Minibinder replacements against a Weissella phosphoesterase

This site on a Weissella phosphoesterase posed a mixed chemical problem: a binder had to cover greasy side chains, satisfy the backbone of an exposed strand, and accommodate nearby charges of both signs. Every binding outcome here is a prediction drawn from a modelled structure, and nothing was measured.

Target sequence: MTVEYFEFYRGNMTTGFDYFYGKQTQQGAFILGTPKQMHLEPLDITDEKLIFDKQKPEPSLAKYNGLVRPMAFQWEPLTEHLLDEVRAWNLNYQGNVGSENEEWGLRLKQTESEHELRVWGLNDYPSNFEDVYQWLKTLTTGHL

Starting binder, 71 residues: NETVKKLDNGAILIYDENGNLTVVMIPITPGGVNFDDEIKSYLKELYAEAFKTMRDIKIFVEDGYLIYKIL

Modelled complex:
Amino acid sequence: MTVEYFEFYRGNMTTGFDYFYGKQTQQGAFILGTPKQMHLEPLDITDEKLIFDKQKPEPSLAKYNGLVRPMAFQWEPLTEHLLDEVRAWNLNYQGNVGSENEEWGLRLKQTESEHELRVWGLNDYPSNFEDVYQWLKTLTTGHL
Amino acid sequence: NETVKKLDNGAILIYDENGNLTVVMIPITPGGVNFDDEIKSYLKELYAEAFKTMRDIKIFVEDGYLIYKIL
Repeated sequence: MTVEYFEFYRGNMTTGFDYFYGKQTQQGAFILGTPKQMHLEPLDITDEKLIFDKQKPEPSLAKYNGLVRPMAFQWEPLTEHLLDEVRAWNLNYQGNVGSENEEWGLRLKQTESEHELRVWGLNDYPSNFEDVYQWLKTLTTGHL
Repeated sequence: NETVKKLDNGAILIYDENGNLTVVMIPITPGGVNFDDEIKSYLKELYAEAFKTMRDIKIFVEDGYLIYKIL
């Protein structure tokens, strides 16, 4: 079972969005993470390419702040763990709109699957959501 | 010692003492950042170096530049 790519975001227009993207390529696998950036909608998740591709998000480049981490042997066990945690999620988690709202989304494509797993949420979450989110943060939170 | 190369478009490249590209700095203008084909080619070179050496790339803004730096 092989994950080709995944993309996850969480946030709102007031606080900004955390964004995580991972992909296995012929040259190697990597994970990209950006800390919360103010004033952004989620990146266009239909564009699976790195920032240097011709597809732009170009809004405010003062908002680019991220880390790209090569993932050689860690990619398969990492993505198997992610898949195990999220495969039973519903496709939608629609909660009540309130004074503060939080949107999130996950896209995940397995190489052998015709279809991308796509999950979206607003103010509602699966029971293990926070554990998955914190785990993704630890993978891309660089300290050196 | 590092080698610094400045491109006509204002971008700055920094190579380590072994001649490997480790930093790409792209000027931020009022219109944003221009990812032209030359810049994309250098970024591909930077990513290839990072993948070869299994080193992280930090992406950040400083002093009017969008900076890609191998850590």

At the start, binder Ile57 and Ile59 made backbone hydrogen bonds to target Val68 and Gly66, and binder Asp56 formed a salt bridge with target Arg69. Each variant was built on, and compared with, the best binder so far, called the working design. All replacements were in the binder.

1. p.Phe51Tyr + p.Phe60His + p.Val61Pro. Phe51 lay against target Gln27, Gly28, Phe30 and Pro70, Phe60 grazed target Tyr64 and Asn65, and Val61 met target Ala62. Predicted affinity decreased sharply, and no reliable complex emerged. Proline may have disrupted the binder strand by removing a backbone NH, or the tyrosine hydroxyl may have fitted poorly.

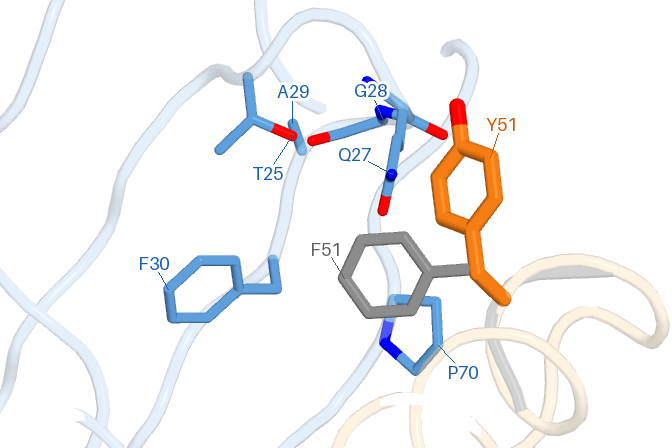
p.Phe51Tyr overlaid on the earlier pose near target Gln27, Phe30 and Pro70, with the old side chain gray, the new one orange and target residues blue. Dashes in these pictures mark polar contacts in a single prediction; the description keeps to bonds found in a majority of the models.

2. p.Phe35Leu + p.Tyr47Phe. Phe35 rested on target Ile51, and helical Tyr47 on target Leu50. The predicted call was enhanced binding, and this became the working design. Leu35 had no consistent partner, while Phe47 reached target Ile45 and Val68. Shedding the hydroxyl probably suited those aliphatic side chains, though the two replacements were not separated.

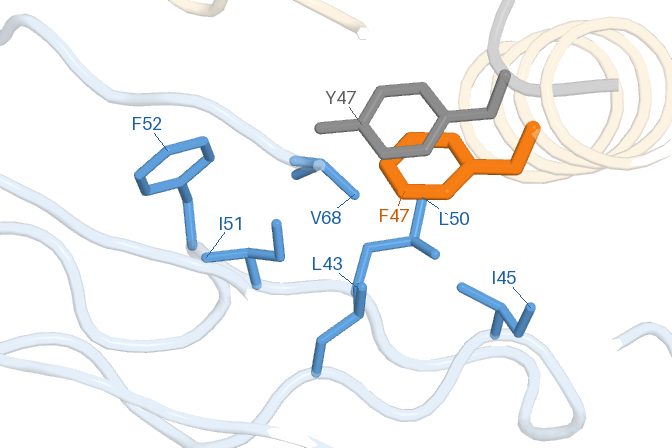
p.Tyr47Phe with target Ile45, Leu50 and Val68.

3. p.Pro30Tyr + p.Tyr68Met. Pro30, in a loop, brushed target Pro57, while Tyr68 had no stable contact. With these replacements, the binder was expected to bind about equally well, and neither was kept. Neither new side chain engaged the target steadily, which probably explained the indifference.

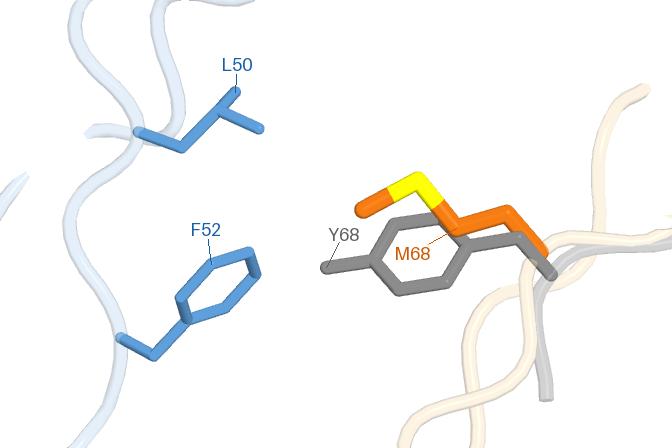
p.Tyr68Met with target Leu50 and Phe52.

4. p.Lys40Glu + p.Phe47Gln. On the binder helix, Lys40 lay against target Glu48, and Phe47 against target Ile45 and Val68. Computed binding strength seemed far lower, and the model could not place the binder with confidence. Glu40 would have put like charges together, and Gln47 would have brought a polar amide to a greasy patch.

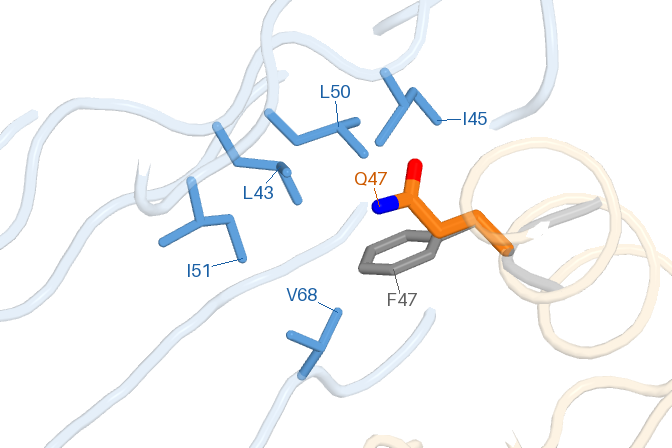
p.Phe47Gln overlaid on the earlier pose, with target Ile45, Leu50 and Val68.

5. p.Gly31Lys + p.Met54Gln + p.Lys58Arg. Gly31 skimmed target Pro57, Met54 covered target Pro70, Met71 and Ala72, and Lys58 grazed target Asn65 and Gly66. Modelled association was favored over the working design, and all three were carried forward. Gln54 still met target Pro70 and Ala72 and hydrogen-bonded to the latter's backbone. Arg58 hydrogen-bonded to target Asn65, while Lys31 made only glancing contact. The added hydrogen bonds plausibly supplied the gain.

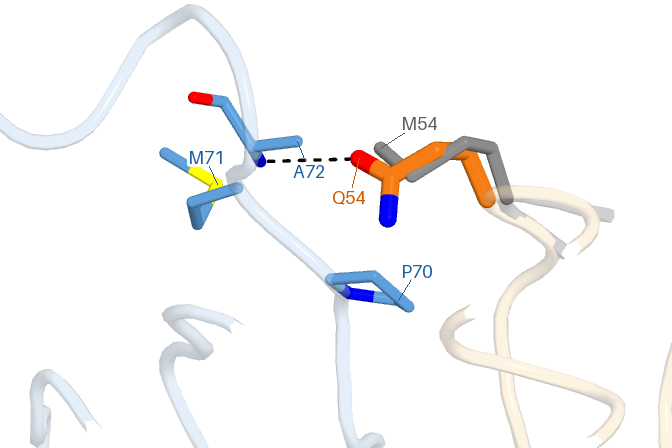
p.Met54Gln with target Pro70, Met71 and Ala72.

6. p.Phe47Trp + p.Arg55Tyr. In this model Phe47 sat on target Leu50 and Val68, and Arg55 just reached target Pro70. Predicted affinity fell steeply, with no dependable binding geometry. The indole may have been too bulky for the patch, although the loss of Arg55 could also have mattered.

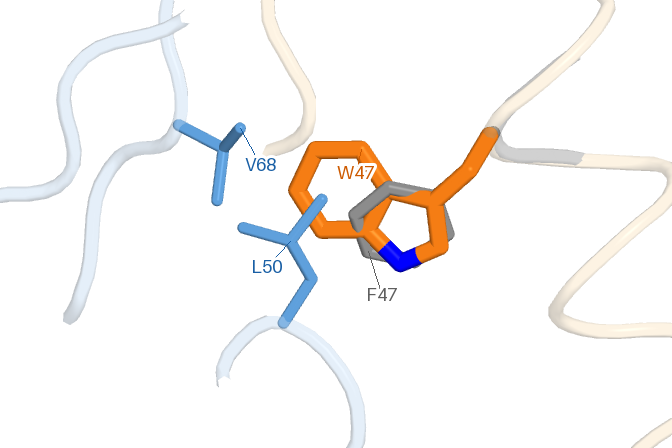
p.Phe47Trp overlaid on the earlier pose, with target Leu50 and Val68.

7. p.Ile28Val + p.Tyr68Phe. Ile28 lightly touched target Glu58, and Tyr68 skirted target Leu50, Ile51 and Phe52. The prediction was stronger binding, making this the working design. The binder shifted, setting Val28 on target Ala62 and Phe68 on target Leu43. Binder Lys31 and Asn34 settled on target Pro57, and binder Val33 paired its backbone with target Glu58, while binder Val61 left target Leu61. A smaller side chain and a less polar ring apparently let the loop seat more closely.

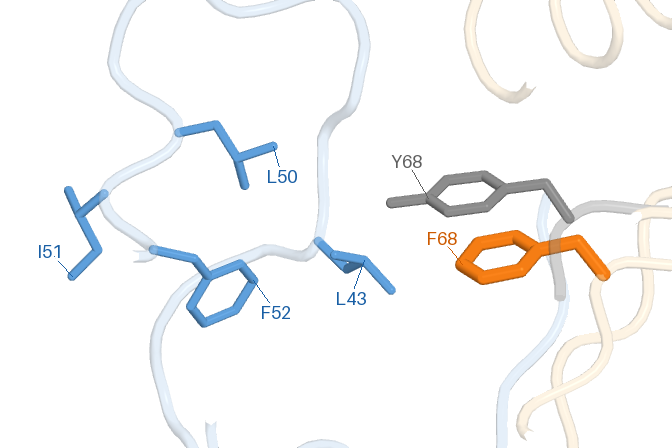
p.Tyr68Phe with target Leu43, Leu50, Ile51 and Phe52.

8. p.Gly32Asn + p.Arg55Ala. Gly32 lay loosely along target Pro57, Glu58 and Pro59, and Arg55 grazed target Pro70. The binder was expected to bind much worse. Ala55 still grazed that proline, but Asn32 found no steady partner. Three loop contacts disappeared: binder Val28, Lys31 and Val33 with target Ala62, Pro57 and Glu58, respectively. The loop may have needed the backbone freedom of glycine.

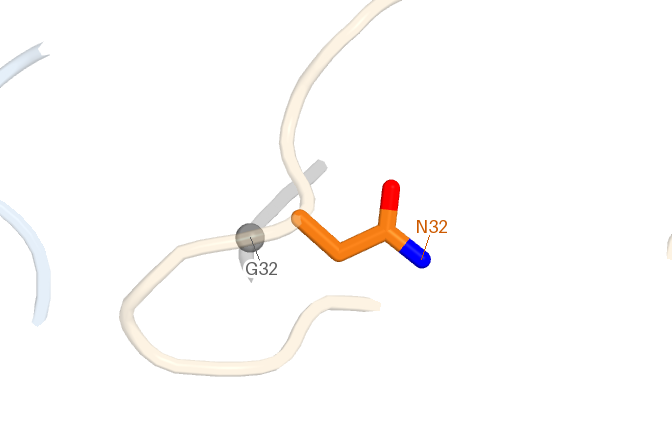
p.Gly32Asn with the old binder overlaid on the new pose and no target residue near enough to draw.

9. p.Asp56Tyr + p.Val61Met. Asp56 lay on target Leu67 and formed the salt bridge to target Arg69, while Val61 now met target Lys63. Modelled binding strength seemed much lower. Tyr56 touched target Leu67, Arg69 and His143, and Met61 touched target Leu61, but the salt bridge and the three loop contacts were gone. The added bulk apparently could not make up for them.

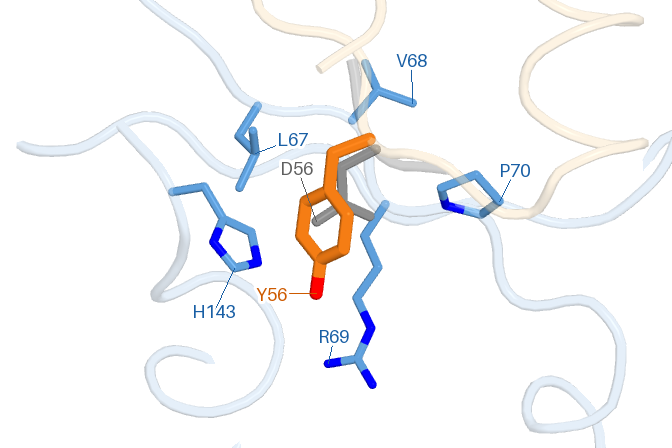
p.Asp56Tyr with target Leu67, Arg69 and His143.

10. p.Leu43Gln + p.Leu71Lys. Helical Leu43 rested on target Ile45, and terminal Leu71 brushed target Leu67. Association was predicted to be disfavored. Gln43 only grazed target Leu50, and Lys71 had no stable partner. Binder Val61 regained target Leu61, but the three loop contacts were lost. A polar group at position 43 probably made a poor cover for the target isoleucine.

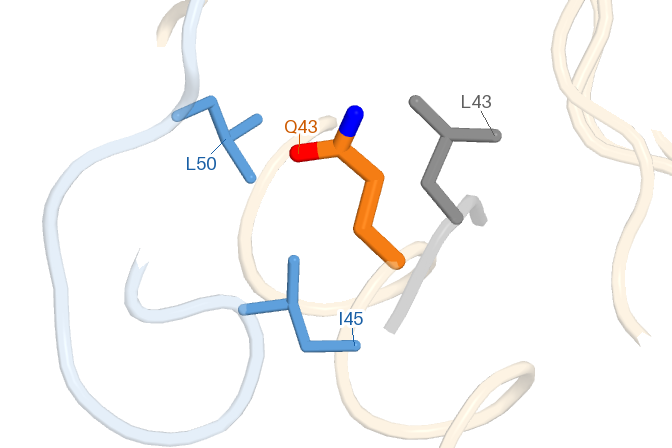
p.Leu43Gln with target Ile45 and Leu50.

11. p.Phe47Tyr + p.Asp56Glu + p.Ile59Ser. Phe47 covered target Ile45 and Val68, Asp56 paired with target Arg69, and Ile59 lay on target Tyr64 and Gly66. Computed affinity decreased greatly, and no credible pose was found. Tyr47 had been tolerated in the starting binder, so suspicion fell more on the longer acid or on serine, which removed hydrophobic bulk from the pairing strand.

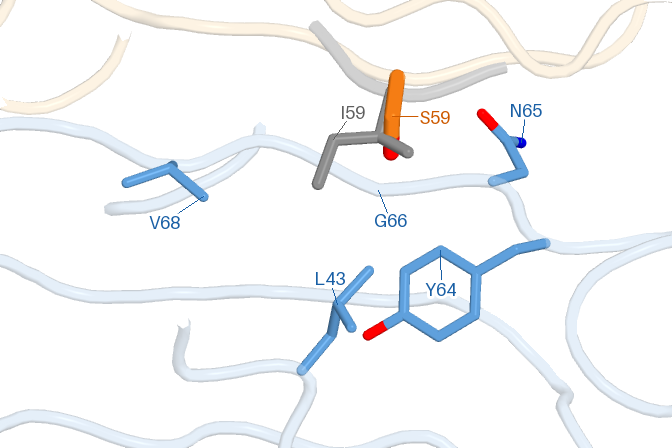
p.Ile59Ser overlaid on the earlier pose, with target Tyr64, Gly66 and Val68.

12. p.Lys31Asp + p.Phe51Leu + p.Ile59Val. Lys31 lay on target Pro57, Phe51 on target Gln27, Phe30, Thr46 and Pro70, and Ile59 on target Tyr64 and Gly66. The predicted call was greatly reduced binding. The binder moved, and Val59 kept its contacts, but Leu51 no longer reached target Phe30 or Thr46. Asp31 only brushed target Lys54 and Lys56, and binder Val28 and Val33 lost their partners. Both the missing ring and the loosened loop probably counted.

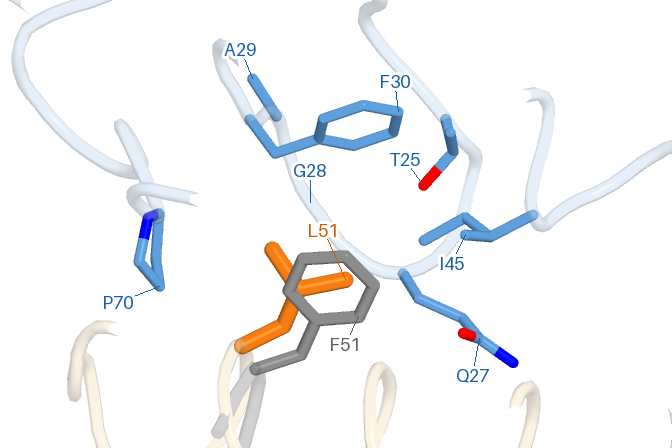
p.Phe51Leu with target Gln27, Phe30 and Pro70.

13. p.Arg55Lys + p.Val61Thr. Arg55 skimmed target Pro70, and Val61 leaned on target Lys63. With this pair, the binder was expected to bind worse. Lys55 behaved much like arginine, while Thr61 hydrogen-bonded to the backbone of target Leu61 and Ala62. The pose shifted and the three loop contacts vanished, so the new bonds may have come at the loop's expense.

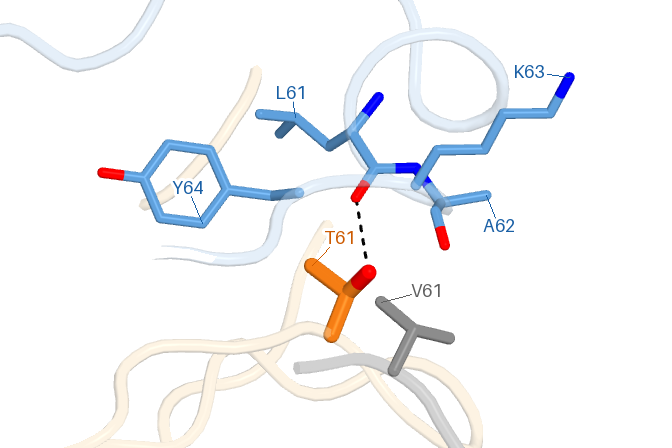
p.Val61Thr with target Leu61, Ala62 and Lys63.

14. p.Gln54Met + p.Ile57Leu. Gln54 hydrogen-bonded to the backbone of target Ala72, and Ile57 to that of target Val68. Predicted binding strength seemed lower. Leu57 kept its backbone bond and added packing on that valine. Met54 still covered target Pro70 and Ala72 but lost the hydrogen bond, and binder Asn34 left target Pro57. Together with variant 5, this suggested that the amide was useful.

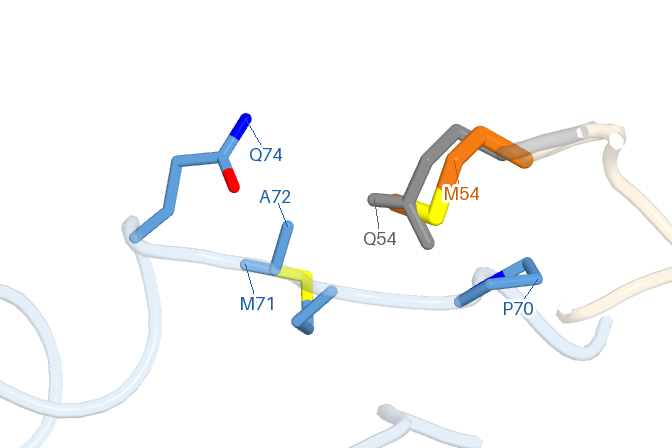
p.Gln54Met with target Pro70, Met71 and Ala72.

15. p.Asp37Glu + p.Gln54Glu. Helical Asp37 had no steady contact, while Gln54 bonded to the backbone of target Ala72. Modelled association was strongly disfavored. Glu37 came close to target Glu48, Glu54 only skimmed target Pro70, Ala72 and Phe73, and binder Phe51 lost target Thr46. Charge repulsion was one likely cause. Another was that a carboxylate, unlike an amide, cannot donate a hydrogen bond to a backbone carbonyl.

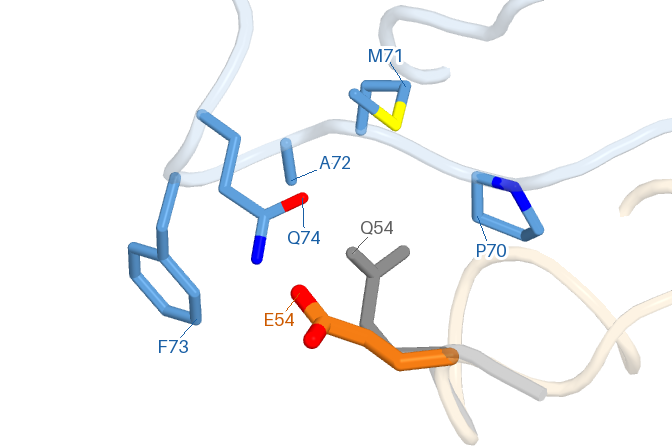
p.Gln54Glu with target Pro70, Ala72 and Phe73.

16. p.Leu43Asp + p.Ile57Val. Leu43 covered target Ile45, and Ile57 paired with target Val68. Predicted affinity decreased. Val57 preserved the backbone bond, but Asp43 made no lasting contact and the three loop contacts were lost. Binder Phe51 and Leu66 picked up target Ile45 and Phe52, respectively. As in variant 10, polarity at position 43 was the likelier problem.

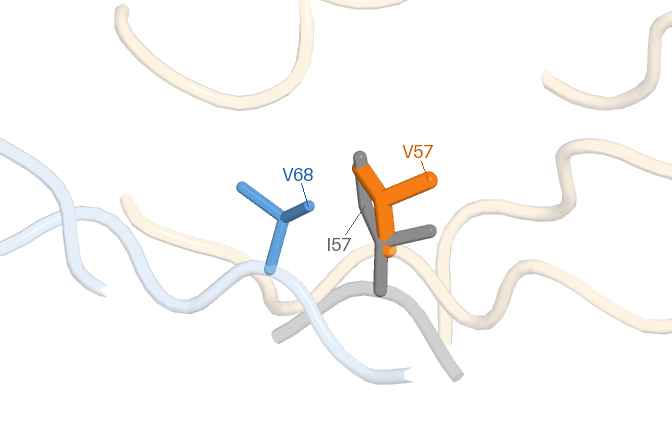
p.Ile57Val with target Val68.

17. p.Phe47Leu + p.Arg55Gln + p.Leu71Phe. Phe47 spanned target Ile45 and Val68, while Arg55 and Leu71 grazed target Pro70 and Leu67, respectively. The computed call was much weaker binding. Leu47 met target Phe30 instead, Gln55 remained peripheral, and Phe71 found no steady partner. The binder shifted and shed the three loop contacts, suggesting that position 47 needed the shape of a ring as well as hydrophobicity.

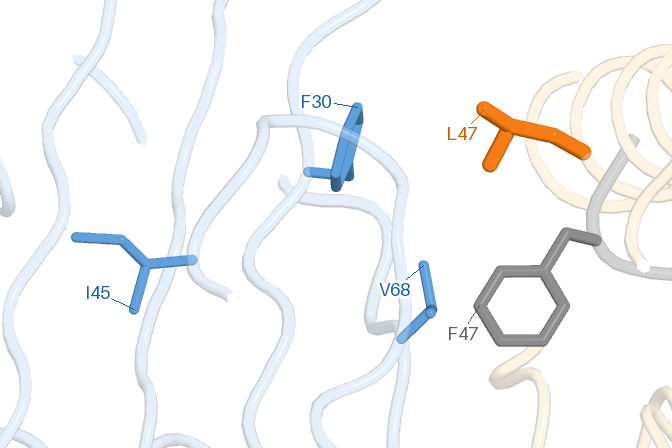
p.Phe47Leu with target Phe30, Ile45 and Val68.

18. p.Lys31Asp + p.Asp37Glu. Lys31 rested on target Pro57, and Asp37 had no regular partner. The binder was expected to bind far worse. Asp31 merely brushed target Lys56 and Pro57, Glu37 again approached target Glu48, and binder Val28, Val33 and Asn34 lost contacts. Aspartate probably lacked the hydrocarbon stretch that lysine laid on the proline, with repulsion at Glu37 adding to the cost.

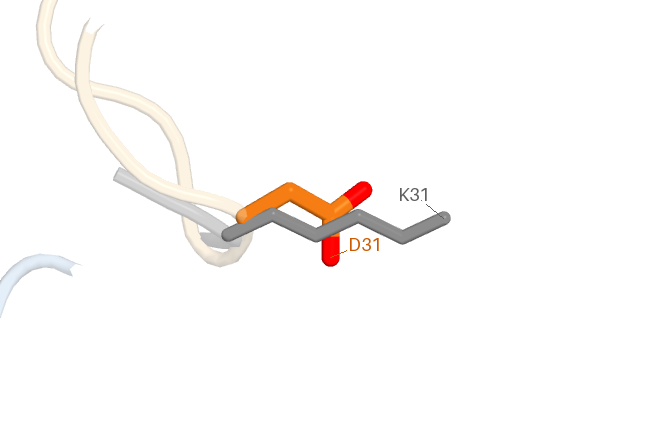
p.Lys31Asp with the old binder overlaid on the new pose and no target residue near enough to draw.

The best design overall was variant 7, which carried p.Ile28Val + p.Gly31Lys + p.Phe35Leu + p.Tyr47Phe + p.Met54Gln + p.Lys58Arg + p.Tyr68Phe. It had a confidently modelled interface and was predicted to bind far better than the starting binder.

Final sequence: NETVKKLDNGAILIYDENGNLTVVMIPVTPKGVNLDDEIKSYLKELFAEAFKTQRDIRIFVEDGYLIFKIL

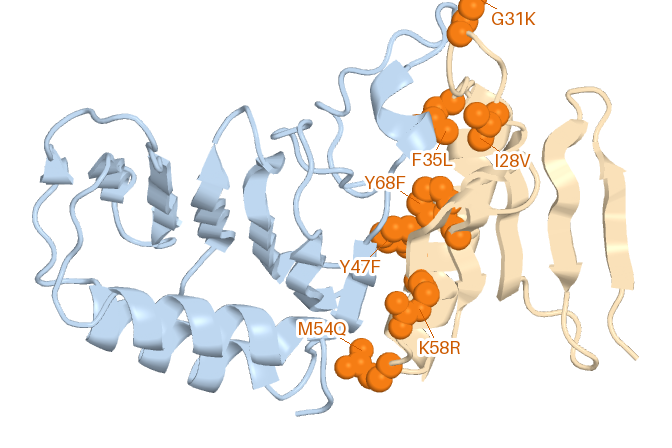
The whole final complex, with the target pale blue, the binder pale orange and side chains that differ from the start as orange spheres.

No replacement was tested alone, so the preferences at individual positions remained inferences. The predictions favored a hydrophobic binder face: Leu43 and Phe47 on target Ile45, Phe47 also on target Val68, Phe51 on target Phe30 and Pro70, and Phe68 on target Leu43. Beside it, they favored backbone pairing of binder Ile57 and Ile59 with the target strand, an aspartate at binder position 56 for target Arg69, and a glutamine at binder position 54 for the backbone of target Ala72. They also favored binder Val28, Lys31 and Gly32, with that loop seated along target Pro57 to Ala62.

The predictions argued against polar residues at binder position 43, departures from phenylalanine at 47 or 51, acids at 31 or 54, and glutamates near target Glu48. Every variant that replaced binder Arg55 or Val61 also fared worse, though the slight contact made by Arg55 did not explain this. New local contacts did not rescue the predicted binding of any variant in which the loop came unseated.